# Mutating a nanobody against the chaperone NapD

An arginine stands out among the acidic and hydrophobic side chains that make up much of this site on NapD, a chaperone from Gammaproteobacteria. The binder is a nanobody of 123 residues. All structures and outcomes here are computed, and none has been tested experimentally.

Target sequence: MSEELHIASMILHVLPAHLPNLTAWAEGQSDLEIRASSPEGKVVVVIEKPHQQDILSVIDDAEQQPGVLSCTLVYHEVMSPAEGDQELLHLAPGA

Starting nanobody: QVQLVETGGGLVQAGGSLRLSCVASGGTDSILVVGWFRQAPGKERDFVAGISRRTGRTYYQDSVKGRFTISRDNAKNTVYLQMNSLKPEDTAVYYCKAIVLNLERGARLEPVWGRGTLVTVSS

Predicted structure:
């Protein structure tokens, strides 16, 4: 019944010519922020969502944007009740 | 590098109010969200409230909704928890937690905890 806050970091690889379109798409998302980008098309994005399924939906949406080659979830944290073991369960694959 | 210090705990009678402060220092631009948790004796640590540093969007546990208000002052790197209509069930050690982005370490998200501040609500 309590609200949760999911925070995730993601890395997108996008064709450089499409960086402006990706930036505009990201800026239209209130819960999403570009935190770093390179001219070669590597983009670090953070998102804040109330549910884990929302994170998966963002990944799907990002992968559908023109020129996006990949969107990889890197880290996932939940602002929820935590005892020692909980923090370990929320590490992203590949972390 | 990010450090959190809670203040404002104390003893208060039921129905009273307290305001907790969580002051952040270090690389505060890297803080994404800040939350309050509490741990009553013999209980697990529970989420109370959270706030996005960028958007100011707030999140509350149902049992505190309408009684507690989380807010921020980014210029002071401080997050507040205003606790009104306190009940004995609110007695706990209250902890501040931040989620911090580390771009130099592969966009890793890192939790940082404060040391906690005790709130005692007497009946």
């Amino acid at each position: 019944m309590s609200e949760e806050l999911h925070i995730a970091s993601m890395i997108l690889h996008v064709l450089p010519a499409h960086l402006p379109n990706l930036t505009a798409w990201a800026e239209g998302q209130s819960d999403l922020e570009i935190r770093a980008s390179s001219p070669e098309g590597k983009v670090v994005v953070v998102i804040e969502k109330p549910h884990q399924q929302d994170i998966l939906s963002v990944i799907d949406d990002a992968e559908q944007q023109p020129g996006v080659l990949s969107c990889t979830l890197v880290y996932h944290e939940v602002m929820s009740p935590a005892e020692g073991d909980q923090e370990l369960l929320h590490l992203a694959p590949g972390a | 590098q990010v450090q959190l210090v809670e203040t404002g705990g104390g003893l208060v009678q039921a129905g009273g109010s307290l305001r907790l402060s969580c002051v952040a220092s270090g690389g505060t631009d890297s803080i994404l969200v800040v939350g309050w948790f509490r741990q009553a004796p013999g209980k697990e640590r529970d989420f109370v409230a959270g706030i996005s540093r960028r958007t100011g969007r707030t999140y509350y546990q149902d049992s505190v909704k309408g009684r507690f208000t989380i807010s921020r002052d980014n210029a002071k790197n401080t997050v507040y928890l205003q606790m009104n209509s306190l009940k004995p069930e609110d007695t706990a050690v209250y902890y501040c937690k931040a989620i911090v982005l580390n771009l130099e370490r592969g966009a890793r998200l890192e939790p940082v905890w404060g040391r906690g501040t005790l709130v005692t609500v007497s009946s």

Numbering is sequential along each chain and follows no antibody scheme. Each candidate carries mutations in the binder and is compared with the template, the best design so far.

## A to P at position 107, R to Y at position 108

The binder bearing these CDR3 mutations is predicted to engage the target less tightly than the template does. P107 keeps the backbone hydrogen bond to target S9 and adds packing against I11, V44 and V74, while Y108 rests on target Y75 as arginine did. These contacts do not explain the loss.

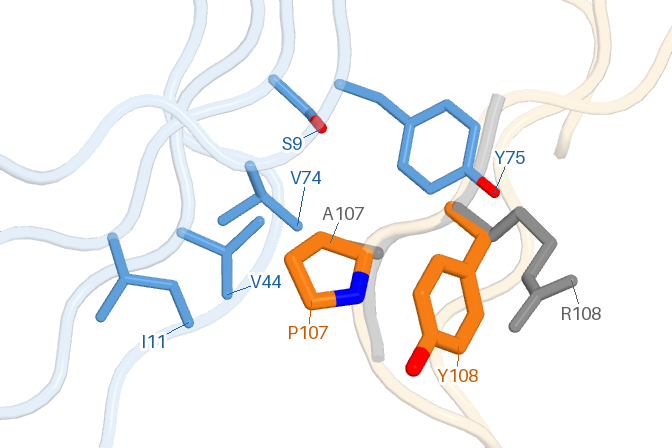
Binder positions 107 (A to P) and 108 (R to Y) near target S9, V44 and Y75, with old side chains gray, new ones orange and target residues blue. Throughout, dashed lines are the polar contacts of just the one model drawn; the text counts only contacts that most of the models share.

## L to D at position 32

For this CDR1 variant, the computed result is a large loss in binding. Leucine lies against target I7 and V46. Aspartate trades that packing for a salt bridge to target R35 and sits near the like charge of E33. The ion pair apparently cannot repay the lost hydrophobic contact.

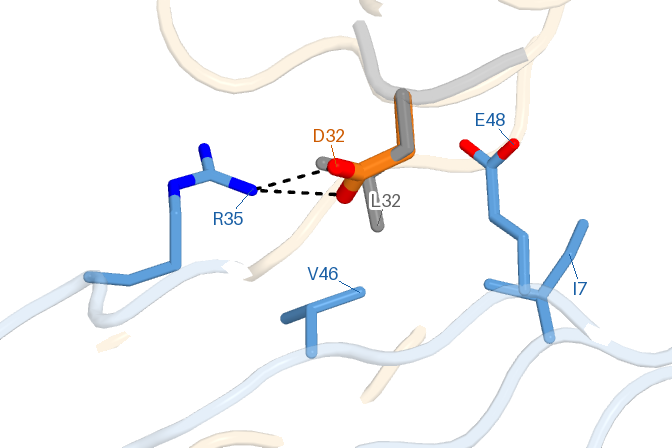
L to D at position 32, beside target I7, R35 and V46.

## L to H at position 109

The prediction is that this CDR3 mutation greatly weakens binding. Leucine spans target I7, A8, S9, Y75 and E77. Histidine gives up E77 and hydrogen-bonds to S9, while binder A107 loses its own backbone bond to that serine. A polar ring probably disturbs a spot suited to an aliphatic side chain.

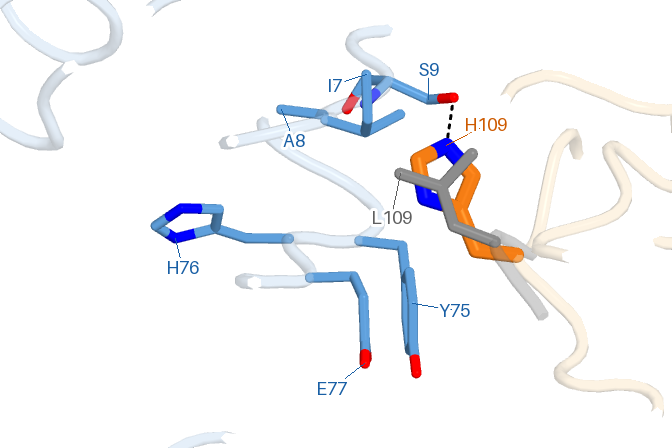
L to H at position 109, with target I7, S9, Y75 and E77.

## A to M at position 107

We would expect this variant to bind far more weakly than the template. Alanine's backbone bonds to target S9, but with methionine no reliable complex emerges. Crowding is plausible, though there are no trustworthy contacts to show it.

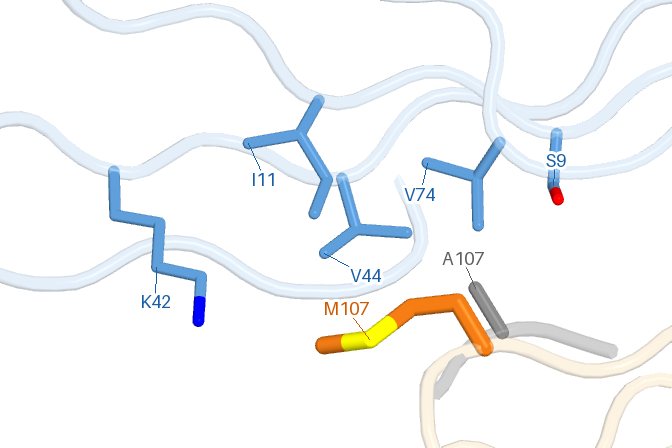
A to M at position 107, near target S9, I11 and V44.

## L to K at position 32, L to Q at position 103

This candidate is predicted to engage the target far less tightly, and its placement is uncertain. In the template, binder L32 covers target I7 and V46, and L103 in CDR3 covers A36 and V44. Making both polar presumably strips away hydrophobic support, though their shares cannot be separated.

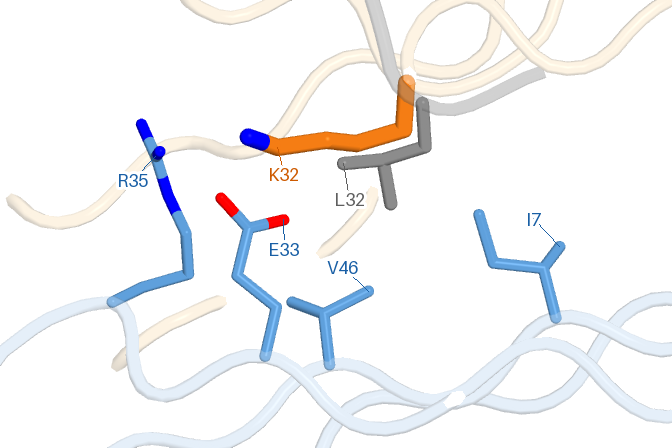
L to K at position 32, with target I7, R35 and V46.

## S to R at position 30, L to I at position 101

The modelled result for this pair is a loss in binding. Position 30 in CDR1 only grazes target R35 before and after. In CDR3, isoleucine keeps leucine's contact with R35 but misses target V46. Either that gap or the added positive charge near R35 could be responsible.

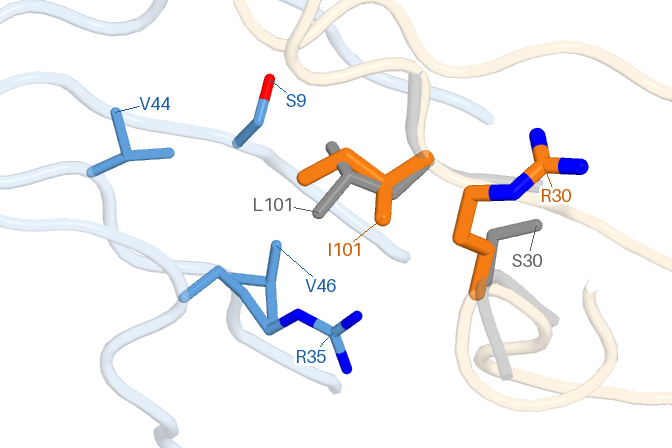
L to I at position 101 and S to R at position 30, around target R35 and V46.

## A to T at position 107

Threonine here is predicted to weaken binding greatly. As with methionine, no dependable arrangement replaces the one in which alanine bonds to target S9. Since proline also appears in a weaker candidate, the position seems to tolerate little beyond a methyl group.

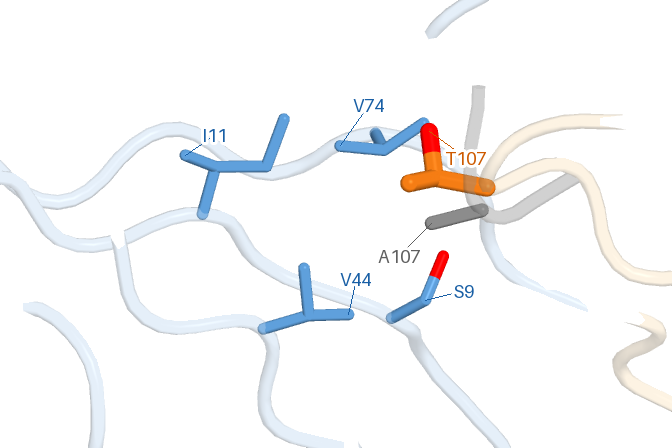
A to T at position 107, near target S9, V44 and V74.

## R to I at position 54, P to V at position 111

We would expect stronger binding from this variant, which becomes the template. In CDR2, R54 forms a salt bridge with target E33 and a hydrogen bond to the backbone of target S30. Isoleucine instead lies against target I7, D31, V46 and E48. The binder shifts, and its T55 now touches target D31 and hydrogen-bonds to E48.

Position 111 in CDR3 hardly reaches target E77 in either form. Closer CDR2 packing is therefore the likelier cause, although the two mutations are not separated.

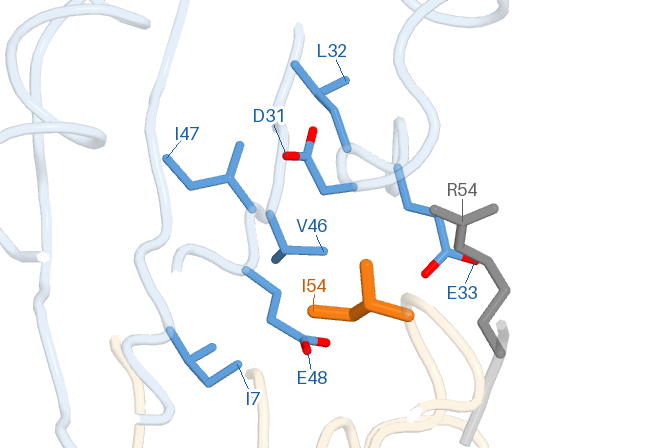
R to I at position 54, among target I7, D31, E33, V46 and E48.

## D to N at position 29, S to M at position 52

The binder with these mutations is predicted to hold the target less tightly than the new template does. N29 in CDR1 preserves the backbone bond to target R35. M52 in CDR2 exchanges serine's hydrogen bond to target E48 for packing on L5, I7 and E48, while binder V33 and I54 lose their respective contacts with L5 and I7. Methionine may simply displace its neighbours.

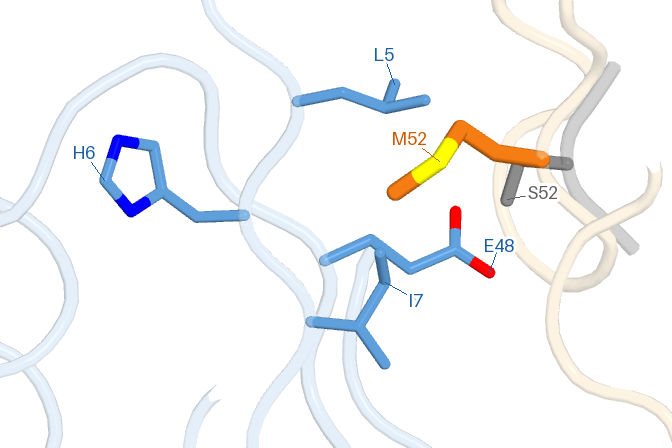
S to M at position 52, beside target L5, I7 and E48.

## I to V at position 99, L to T at position 109

The computed outcome of these CDR3 mutations is a large loss in binding. Position 99 withdraws from target I7 and M79, keeping only E77, and position 109 retains only Y75 of its broad footprint. Together, the shorter side chains probably leave the target's strands poorly covered.

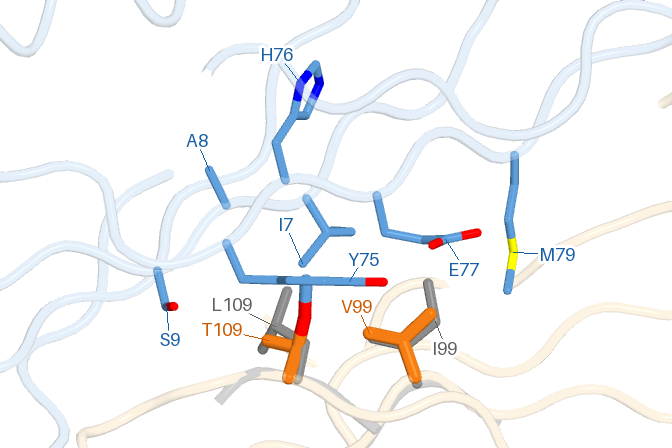
L to T at position 109 and I to V at position 99, facing target I7, Y75, E77 and M79.

## R to F at position 53

The prediction is that this CDR2 mutation strengthens binding, and it is carried forward in the template. Arginine sits close to the like charge of target R35, whereas phenylalanine merely brushes target E33. Nearby, binder L32 gains packing on target I7, S52 on E48, and I54 on E33 in place of I7. With so little direct contact from the ring, relief of repulsion is the likely explanation.

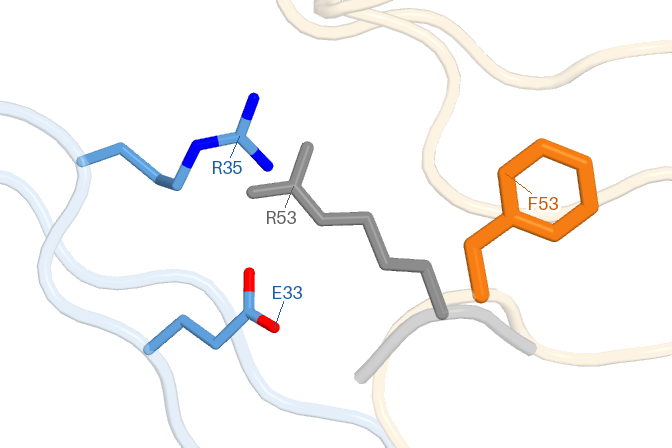
R to F at position 53, near target E33 and R35.

## I to Y at position 54

We would expect this variant to bind more weakly than the template. Isoleucine touches target D31, E33, V46, I47 and E48. Tyrosine keeps D31 and E33 and hydrogen-bonds to the backbone of target L32, but leaves the stretch from V46 to E48. The ring seems too large to sit where isoleucine does.

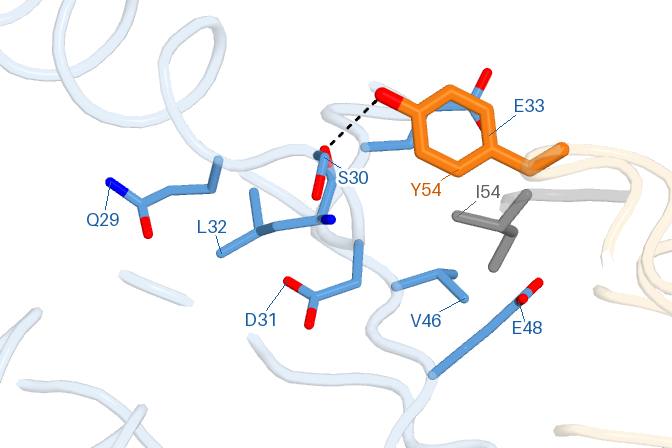
I to Y at position 54, with target D31, L32, E33 and V46.

## R to F at position 57, K to L at position 97

This candidate is predicted to engage the target less tightly. R57 in CDR2 forms salt bridges with target D31 and E48 and bonds to the E48 backbone, whereas phenylalanine scarcely meets E48. Position 97 in CDR3 moves from target M79 to L89. The lost ion pairs are a plausible cause, but either mutation may contribute.

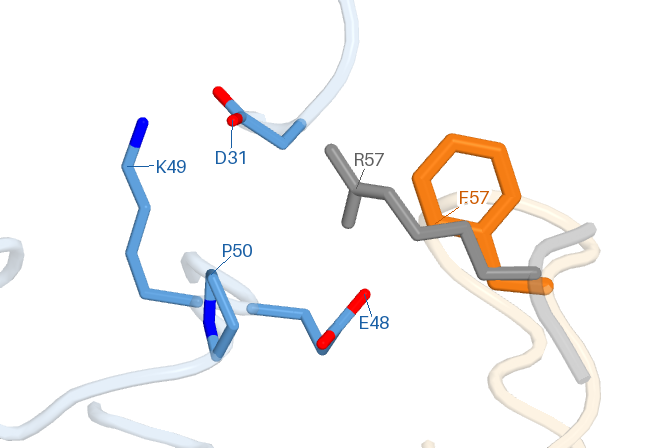
R to F at position 57, near target D31 and E48.

## G to K at position 50, L to R at position 109

The modelled result is a large loss in binding. Glycine in CDR2 hardly touches target L5, while lysine reaches M79 and pairs with D85. R109 pairs with target E77 and E87 but abandons I7, A8 and S9. The binder shifts, and framework residues F37 and F47 leave target M79. New salt bridges again seem a poor exchange for hydrophobic packing.

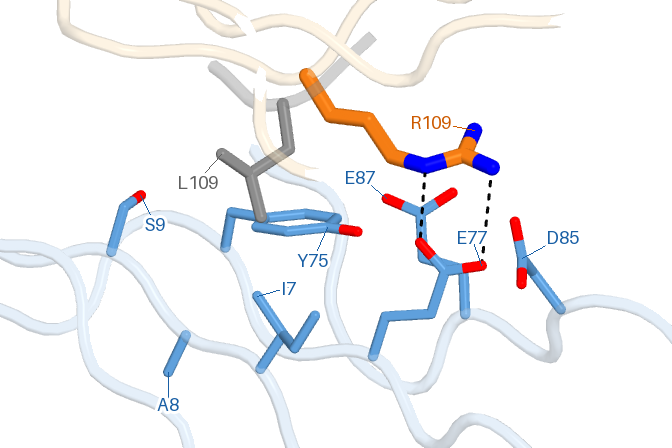
L to R at position 109, with target I7, Y75, E77 and E87.

## S to D at position 30, V to L at position 33

These CDR1 mutations are predicted to weaken binding greatly. D30 turns a marginal contact with target R35 into a salt bridge, and L33 touches target L5, I7 and M79 just as valine does. However, binder R57 loses its bridge to target D31, and S52 its packing on E48. The bulkier leucine may unsettle CDR2, though the contacts hardly account for so large a drop.

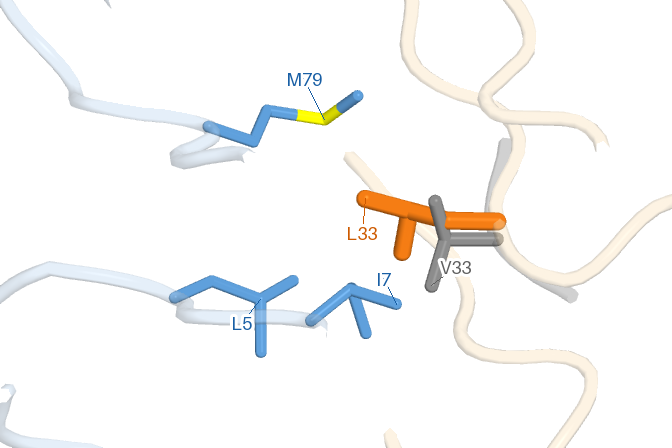
V to L at position 33, against target L5, I7 and M79.

## R to Q at position 57

We would expect weaker binding from this variant. Glutamine forfeits arginine's salt bridges to target D31 and E48 and only skims E48, while binder I54 slips away from target I47 and E48. This single mutation supports the inference that a positive charge here secures CDR2.

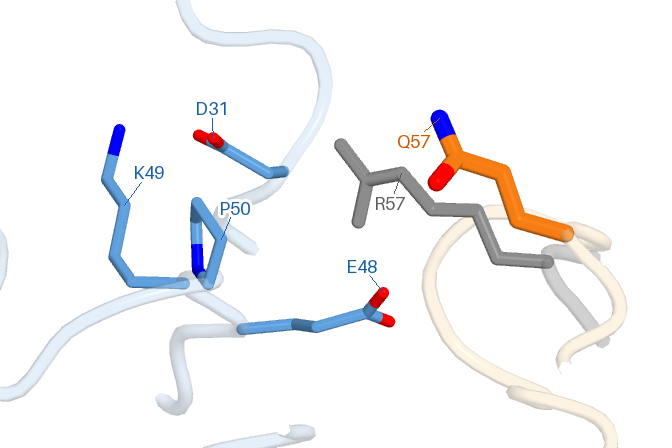
R to Q at position 57, near target D31 and E48.

## D to W at position 29, Y to K at position 59

This candidate is predicted to bind about as tightly as the template, which is retained. W29 keeps the backbone bond to target R35. K59 in CDR2 gives up tyrosine's contacts with target E4, E48 and P50, but bonds to the E3 backbone and touches S80. Binder R57 trades its salt bridge with target D31 for one with E3. Gains and losses appear to cancel.

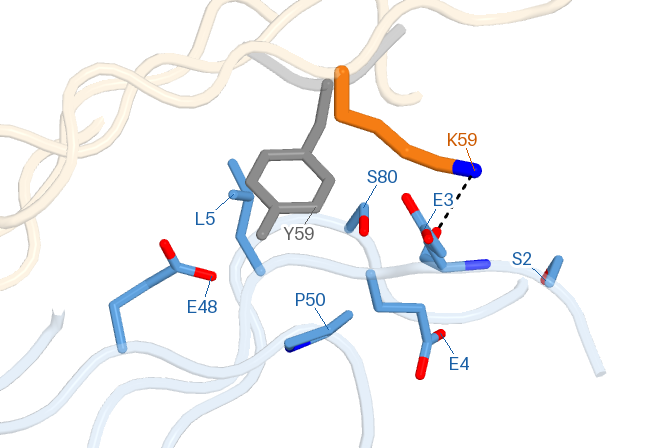
Y to K at position 59, among target E3, L5, E48 and S80.

## I to K at position 54

The computed result for this variant is a loss in binding. Of isoleucine's partners, lysine retains only target E33. The binder shifts, and its T55 leaves target D31. Despite the acidic surroundings, nonpolar shape appears to matter more here than charge.

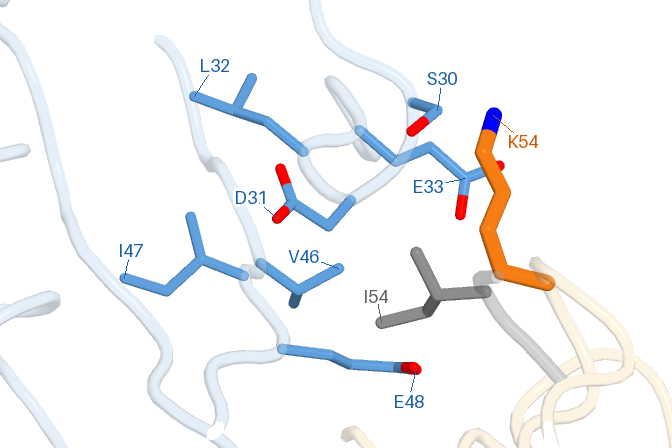
I to K at position 54, with target D31, E33, V46 and E48.

## D to S at position 29, I to R at position 54

The prediction is that this pair greatly weakens binding. S29 maintains the backbone bond to target R35. The restored arginine bonds to the backbone of target S30 but loses V46, I47 and E48, and binder T55 no longer hydrogen-bonds to E48. This agrees with the tyrosine and lysine results, although serine may share responsibility.

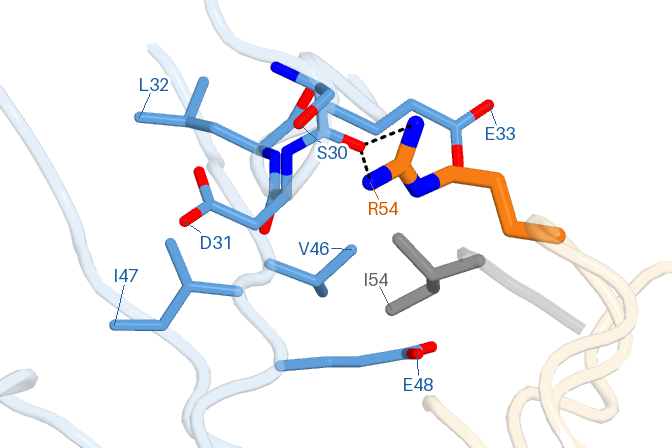
I to R at position 54, with target S30, D31, E33 and V46.

## The resulting design

The best design carries R to F at position 53, R to I at position 54 and P to V at position 111. Its modelled interface is confident, and its predicted binding is far stronger than that of the starting nanobody.

Final sequence: QVQLVETGGGLVQAGGSLRLSCVASGGTDSILVVGWFRQAPGKERDFVAGISFITGRTYYQDSVKGRFTISRDNAKNTVYLQMNSLKPEDTAVYYCKAIVLNLERGARLEVVWGRGTLVTVSS

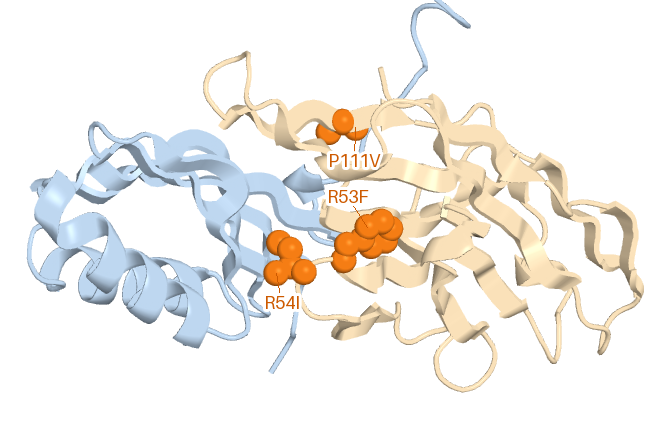
The final complex, with the target pale blue, the binder pale orange and side chains that differ from the start as orange spheres.

## What NapD wants from a binder

The predictions favor aliphatic side chains over the target's strands. Binder L32, V33, I99, L101, L103 and L109 cover a surface that includes target L5, I7, V44, V46 and Y75, while framework F37 and F47 rest on M79. The clearest cases are the leucines at 32 and 109, where single polar replacements are very costly. Position 107 does best as alanine, with its backbone bonded to target S9.

In CDR2, the predictions favor isoleucine at 54 to reach target V46, an uncharged residue such as phenylalanine at 53 near R35, and arginine at 57 to pair with D31 and E48. Binder S52, T55 and Y59 add hydrogen bonds to E48, though Y59 may be replaceable. Position 29 keeps its backbone bond to R35 with every side chain tried.

The changes to avoid are enlarging position 107, shortening the hydrophobic CDR3 side chains, placing positive charge beside target R35, and giving up nonpolar packing to gain a salt bridge.